# Reading a nanobody interface through its mutants

The target is annotated as protein export cytoplasm protein SecA ATPase RNA helicase (TC 3.A.5.1.1).

Target sequence: MSQSPINIRQATPQDAQAIADFNSLMAMETEGKTLQPDTIFSGVTNMIANPAYGYYLVAEQDGQVVGSLMVTSEWSDWRDGLFWWIQSVYIRKEWRRQGIYRKLYDMVKTLAAENGNICGYRLYVEKDNLKAQQTYQSLGMTETDYFIYEAMTES

Starting nanobody, numbered sequentially along the chain: EVQLVESGGRLVRTGGSLRLSCAASGRTGSIAMMGWFRQAPGKEREVVAAIIIKTGRPWHADFVKGRFTISRDNAKNTVYLQMNSLKPEDTAVYYCAAYAISSELGRYEPYWGQGTQVTVSS

The predicted pose of the binder on its target:
């Protein structure tokens, strides 16, 4: 077991494949889905290169990336501020139950305080993912009164 | 699979300019992103700039913003690093990297060039 501290930082292009791997592992673990490698890698690199979309945070130990999350923005005209959406959360199995998600979430809150225009945090969670729901509740998040509806564009 | 050849590194004075080139060959159709890394003696390799091949969208590290510019020429499978206002701290071996999917592993892997030495004198 490592004695080195966990470091939280923003991602760089060097982290793109690790983040893509985490998203693929998450999709398989939670939904039984296989992501296309070209698509997920392209999506991650586009996100890293386009700060208007948001950002990734990575957790690392001894130079190894062990977890990540993505933050995107939603404007709220009612609140004259931004909601930050936390998405694509993954922590390697061997590093779970060590408070790494809380460290990542605390960094999101730190960055939000520095921004000064963030009015809250939101996320999606699968209806059947009770473990994740309990984690989010332990961090003070609550279920909203809204359903999320979507329609895909034709391809 | 993918081969990378850097060129353009040399000795320049502080405040000078230099352009590095990196030509890709082989299975270039699978390259999604190319970039420049550098490694100074006794230091870890660090990312300097990257570019998404499909869109041309660049990324630059904060320590080079305003001084270095990555660009591409897809017709030649080549990326460039224009380096202006060079400082002695920029002295390093500069490596080109290309991220391409490995058919064996089904994931993107970095392919590296041999490196080109940039030396900035006082």
């Amino acid at each position: 077991m490592s004695q080195s501290p966990i470091n939280i930082r923003q991602a760089t292009p060097q982290d793109a494949q690790a983040i893509a791997d985490f998203n693929s592992l998450m999709a398989m673990e939670t939904e039984g889905k296989t992501l296309q490698p070209d698509t997920i890698f392209s999506g991650v690199t586009n996100m890293i290169a386009n700060p208007a979309y948001g950002y990734y945070l990575v957790a690392e130990q001894d130079g190894q990336v062990v977890g990540s999350l993505m933050v995107t923005s939603e404007w709220s005209d009612w609140r004259d501020g931004l909601f930050w959406w936390i998405q694509s959360v993954y922590i390697r199995k061997e590093w779970r139950r060590q408070g790494i998600y809380r460290k990542l979430y605390d960094m999101v809150k730190t960055l939000a305080a520095e921004n000064g225009n963030i009015c809250g945090y939101r996320l999606y969670v699968e209806k059947d993912n009770l473990k994740a729901q309990q984690t989010y509740q332990s961090l003070g998040m609550t279920e909203t009164d809204y359903f999320i509806y979507e329609a895909m564009t034709e391809s | 699979e993918v081969q990378l050849v850097e060129s353009g590194g040399r000795l320049v004075r502080t405040g000078g300019s230099l352009r590095l080139s990196c030509a890709a060959s082989g299975r270039t159709g699978s390259i999604a992103m190319m970039g420049w890394f550098r490694q100074a003696p006794g230091k870890e390799r660090e990312v300097v700039a990257a570019i998404i091949i499909k869109t041309g969208r660049p990324w630059h590290a904060d320590f080079v913003k305003g001084r270095f510019t990555i660009s591409r020429d897809n017709a030649k499978n080549t990326v460039y690093l224009q380096m202006n206002s060079l400082k002695p701290e920029d002295t390093a071996v500069y490596y080109c990297a290309a991220y391409a999917i490995s058919s064996e592993l089904g994931r993107y892997e970095p392919y590296w060039g041999q490196g080109t030495q940039v030396t900035v004198s006082s």

All structures and binding outcomes here are computed predictions rather than measurements.

## 1. A50Y/R57M

Does A50Y/R57M do anything to predicted binding at all? Yes, it weakens it greatly. In the starting nanobody, our first template, CDR2 residue A50 rests against target P13, while R57 touches target A49 and hydrogen-bonds to N50. The mutant cannot be placed reliably on the target. Tyrosine may be too large for the alanine's space, but either change could be responsible. The template stays.

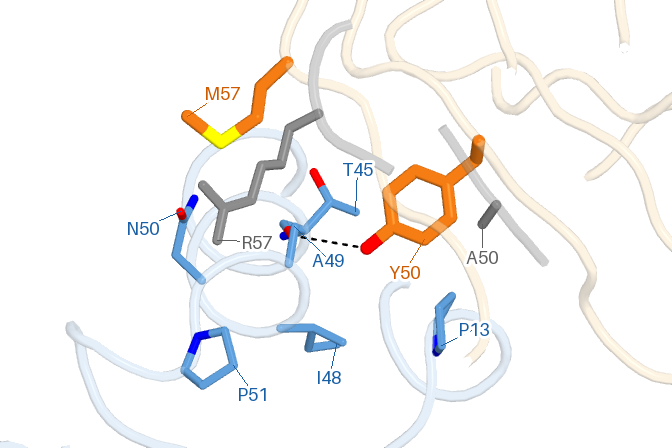
A50Y/R57M near target P13, A49 and N50, with old side chains gray, new ones orange and target residues blue. Here and below, any dashes link polar atoms that lie close in one sampled model; only those that persist from model to model count as bonds in the text.

## 2. G106R

How does G106R affect affinity for the target? Predicted affinity increases. The CDR3 glycine only grazes target P37, whereas arginine lies against it, and binder W59 gains a contact with target A49. The hydrocarbon stretch of arginine plausibly covers the proline ring in a way glycine cannot. This mutant becomes the template.

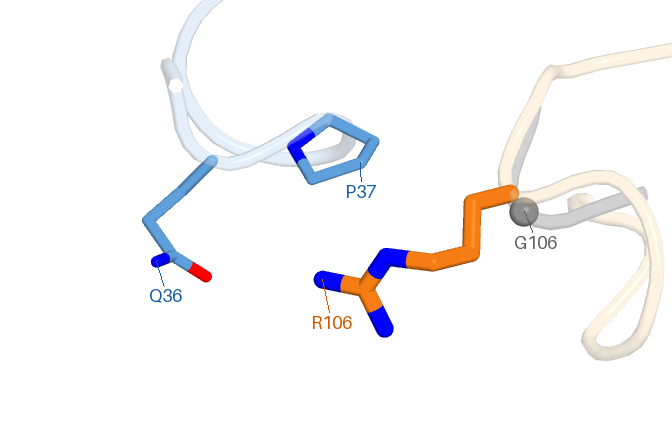
G106R beside target Q36 and P37.

## 3. R57Y

Does R57Y sacrifice binding strength? Yes, predicted strength falls. Tyrosine still touches target A49 and N50, but trades arginine's hydrogen bond to N50 for one to the backbone of A49. Such similar contacts do not clearly explain the loss, though a rigid ring may fit this helix end less comfortably. We keep the template.

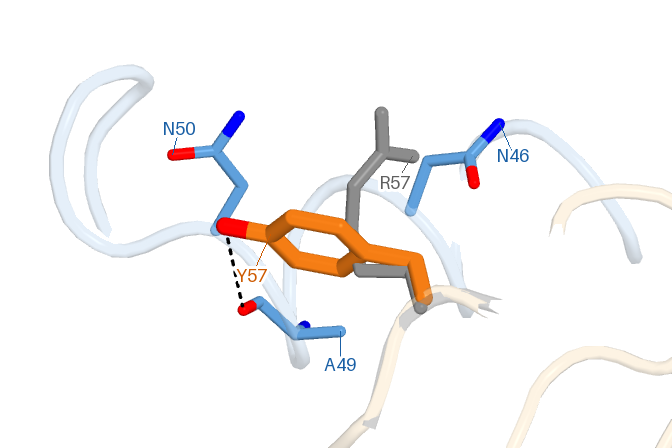
R57Y with target N46, A49 and N50.

## 4. A50V/Y108F

What does A50V/Y108F do to the binder's affinity? It is predicted to lower it sharply. In the template, A50 meets target P13, and Y108 in CDR3 leans on target F41 and makes a backbone hydrogen bond to Q17. No dependable bound arrangement emerges for the mutant. Adding branching and removing a hydroxyl both look modest, and we cannot tell which matters here. Neither is kept.

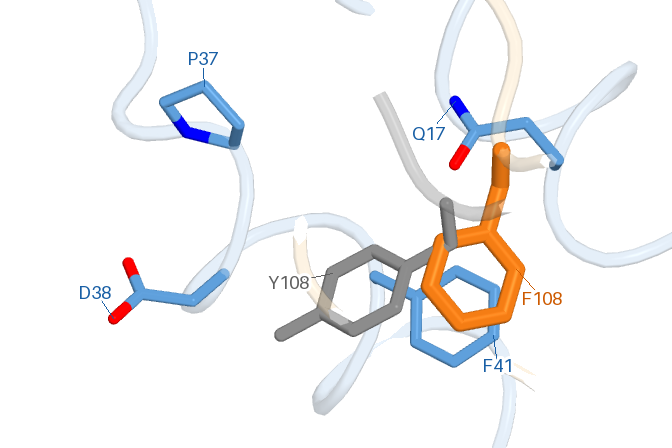
Y108F, with the mutant laid onto the template's pose, near target Q17, D38 and F41.

## 5. I52S/R106I

Does the I52S/R106I mutant still hold onto the target as well as before? No, it is predicted to hold on far less well. The template sets CDR2 residue I52 against target T45 and N46, and R106 against target P37, but the mutant's placement is uncertain. Serine offers less nonpolar surface, and isoleucine has less reach than arginine, so both changes could contribute. The template stands.

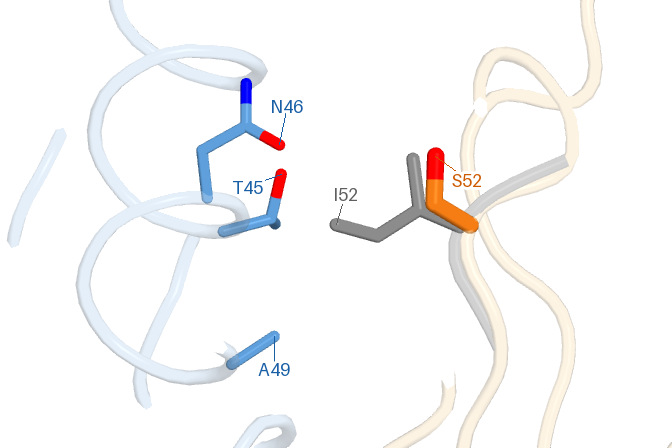
I52S, with the mutant overlaid on the template's pose, near target T45, N46 and A49.

## 6. S103D

Does S103D do anything to binding? Not really, the prediction is about the same. Neither serine nor aspartate at this CDR3 position keeps in contact with the target, so the new negative charge presumably has little to attract or repel. The template keeps its serine.

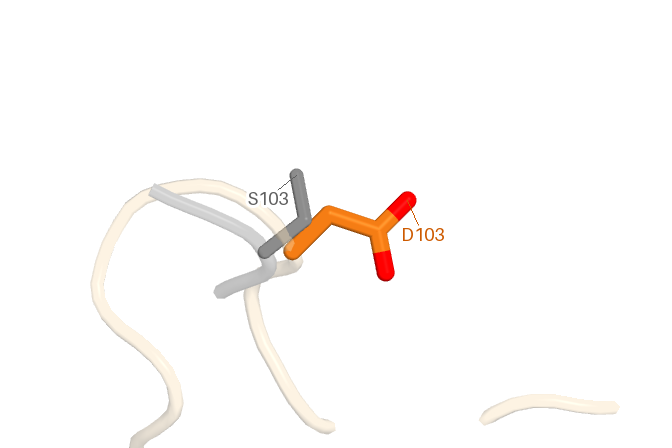
S103D, with no target residue close enough to be drawn.

## 7. T55N

What effect does T55N have on affinity? Computed affinity increases greatly. Threonine at this CDR2 position has no lasting contact with the target, while asparagine hydrogen-bonds to target N46. Its amide extends farther than threonine's hydroxyl and can both donate and accept hydrogen bonds, which probably suits the amide opposite. T55N joins G106R in the template.

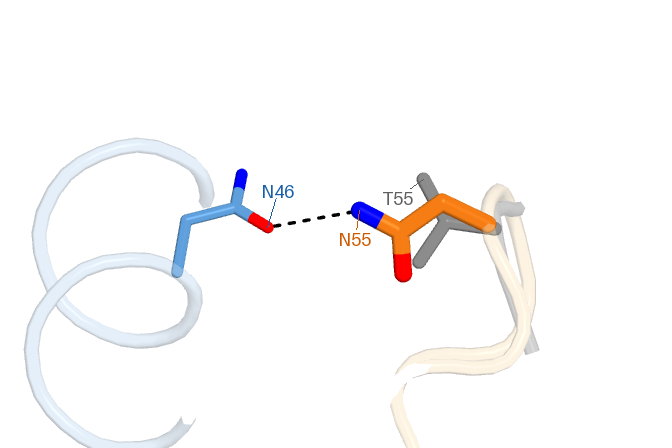
T55N beside target N46.

## 8. I52L/Y99Q

Does I52L/Y99Q cost binding strength? Yes, the predicted cost is large. Leucine keeps isoleucine's contacts with target T45 and N46 and adds A49, and glutamine in CDR3 still touches target F41, as tyrosine does. However, binder R57 loses the hydrogen bond it makes to target N46 in the current template. Either a disturbed CDR2 or the loss of an aromatic partner for F41 could explain the drop. Neither change goes forward.

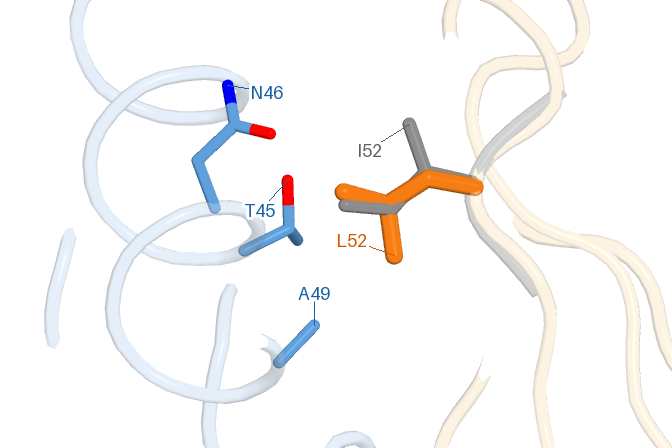
I52L with target T45, N46 and A49.

## 9. Y108D

What does Y108D do to affinity? It lowers the computed affinity steeply. Tyrosine sits against target D38 and F41, with a backbone hydrogen bond to Q17, and the mutant yields no trustworthy complex. Aspartate removes the ring and would bring a negative charge near target D38, both plausible penalties. Tyrosine stays.

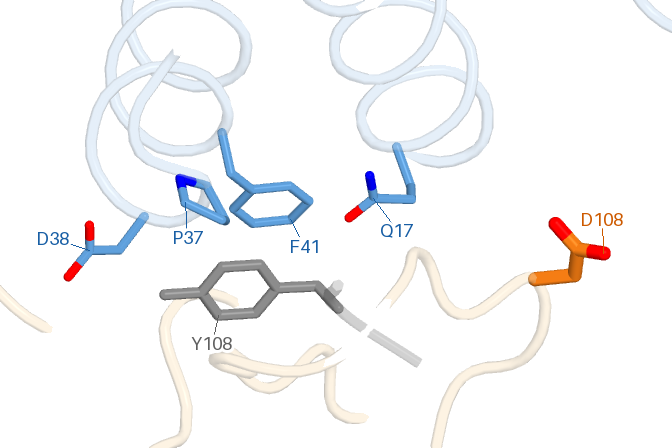
Y108D, with the mutant laid onto the template's pose, near target Q17, D38 and F41.

## 10. R57L/S103D

Does the R57L/S103D mutant hold on as well as the template? Yes, and it is predicted to do even better. R57 hydrogen-bonds to target N46 and touches A49; leucine gives up that bond and nestles against target A49 and N50. Binder position 103 still makes no stable contact.

Since S103D alone is neutral in an earlier template, R57L is the likelier source of the gain. A compact aliphatic side chain may fit this helix end better than a long arginine or a broad tyrosine. Both changes enter the template.

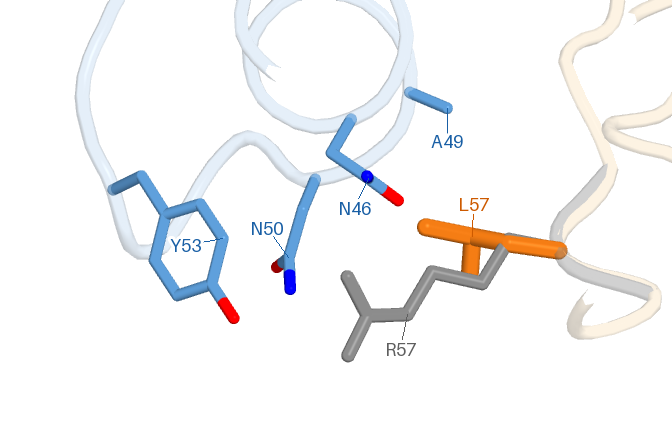
R57L among target N46, A49, N50 and Y53.

## 11. I52Y

Does I52Y make any difference to binding? Yes, it weakens predicted binding severely. Isoleucine touches target T45 and N46, whereas tyrosine keeps T45, leaves N46 and reaches P13 and A49. The ring may be too bulky for CDR2 to sit closely against the helix, so reaching new residues need not mean a better fit. The template is unchanged.

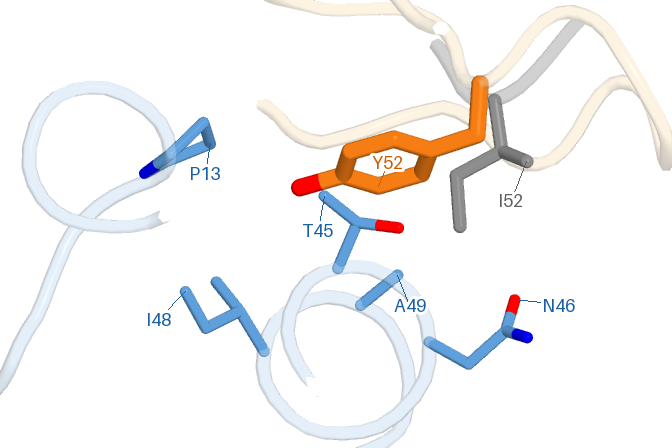
I52Y among target P13, T45, N46 and A49.

## 12. R106K

How does affinity respond to R106K? There is no discernible effect on the prediction. Arginine rests on target P37, while lysine only brushes it. Both are long and positively charged, which may make them nearly interchangeable despite the lighter contact. The template retains arginine.

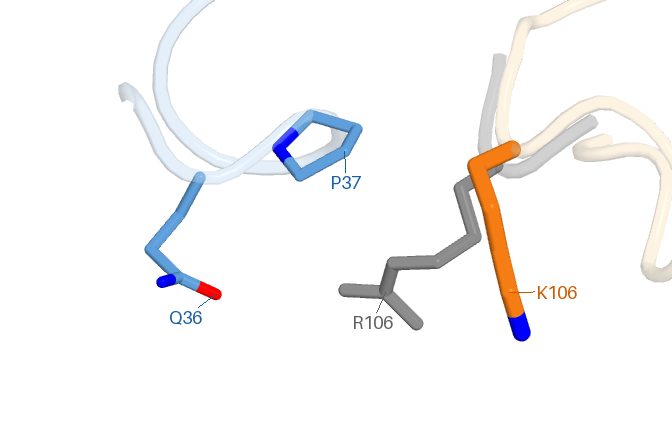
R106K beside target Q36 and P37.

## 13. I52N/R106K

Does I52N/R106K sacrifice binding strength? Yes, modelled strength declines. Asparagine replaces isoleucine's packing against target T45 and N46 with a hydrogen bond to N46, while lysine maintains the contact with target P37. Because R106K alone is neutral, I52N is the probable cause: a hydrogen bond apparently does not repay the lost nonpolar contact. We keep the template.

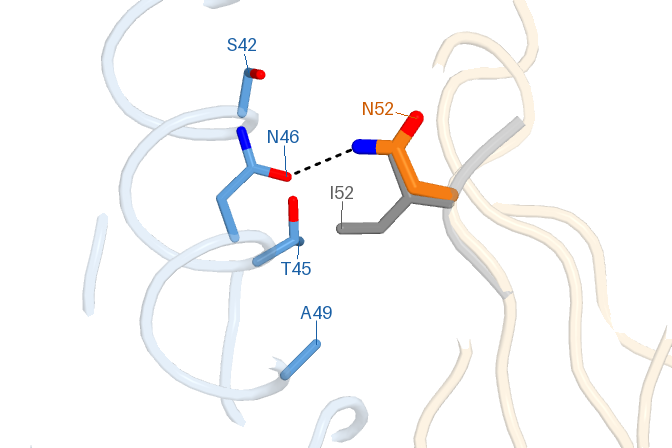
I52N with target S42, T45, N46 and A49.

## 14. Y108R

What does Y108R do to the binder's affinity? It is expected to lower it greatly. Tyrosine's contacts with target Q17, D38 and F41 give way to a complex too uncertain to interpret. A positive charge might seem suited to D38, yet both arginine and aspartate fare badly here, suggesting that the site depends on tyrosine's shape and uncharged ring. The change is dropped.

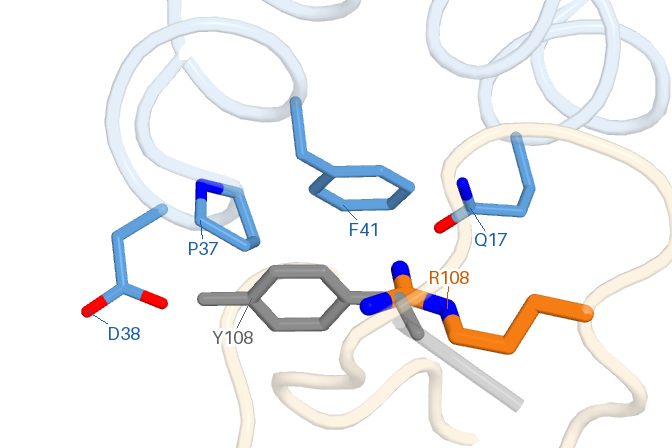
Y108R, with the mutant overlaid on the template's pose, near target Q17, D38 and F41.

## 15. A32L/R107H

Does the A32L/R107H mutant keep the template's grip? No, its predicted grip is much weaker. In CDR1, leucine keeps alanine's contact with target F41 and adds S42. In CDR3, histidine still touches target Q17 but loses arginine's salt bridge to D21. A shorter, mostly neutral histidine is a plausible culprit, although leucine's bulk may also hurt. Neither change is adopted.

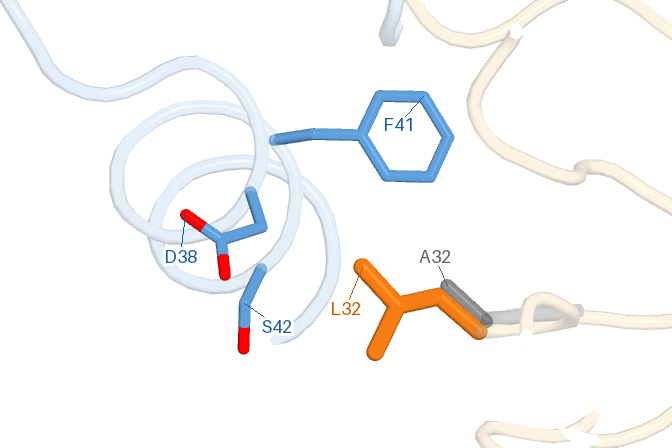
A32L beside target D38, F41 and S42.

## 16. A32R

Does A32R do anything to binding at all? Yes, it weakens it in the prediction. Arginine preserves alanine's contact with target F41 and adds a salt bridge to D38, so the contacts alone do not explain the decline. Perhaps fitting a large charged group here, and stripping away its water, costs more than the bridge returns. Alanine stays.

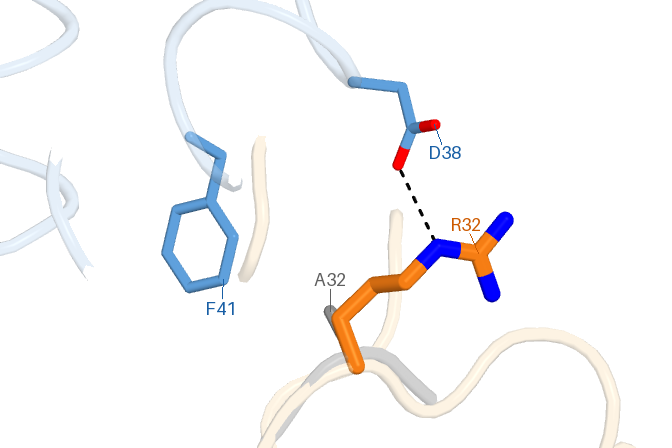
A32R beside target D38 and F41.

## What does this target want from a binder?

The best design carries T55N/R57L/S103D/G106R. Its interface is modelled with confidence, and it is predicted to bind far better than the starting nanobody.

Final sequence: EVQLVESGGRLVRTGGSLRLSCAASGRTGSIAMMGWFRQAPGKEREVVAAIIIKNGLPWHADFVKGRFTISRDNAKNTVYLQMNSLKPEDTAVYYCAAYAISDELRRYEPYWGQGTQVTVSS

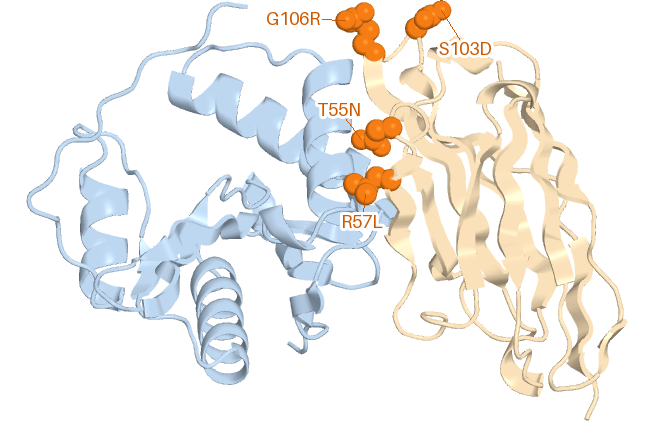
The whole final complex, with the target pale blue, the binder pale orange and side chains that differ from the start as orange spheres.

The predictions favor a close, largely nonpolar fit along the target helix that bears F41 and T45. Binder A32, M33, Y99 and Y108 surround F41, and I52 covers T45 and N46. The evidence is strongest for keeping tyrosine at 108 and isoleucine at 52. Nearby, binder F37, V47, A50 and W59 meet the target stretch from T12 to Q14, although of these only A50 is varied.

Around that core, the predictions favor asparagine at binder position 55 to hydrogen-bond with target N46, leucine at 57 against target A49 and N50, and arginine or lysine at 106 beside target P37. Binder R107 is probably worth keeping for its salt bridge to target D21, while position 103 accepts serine or aspartate.

They disfavor either charge at binder position 108, tyrosine or asparagine at 52, tyrosine at 57 and arginine at 32. Enlarging A50 also looks risky, though that evidence comes only from paired changes. A new hydrogen bond or salt bridge is no guarantee of better predicted binding: it appears to help when the surrounding fit is preserved.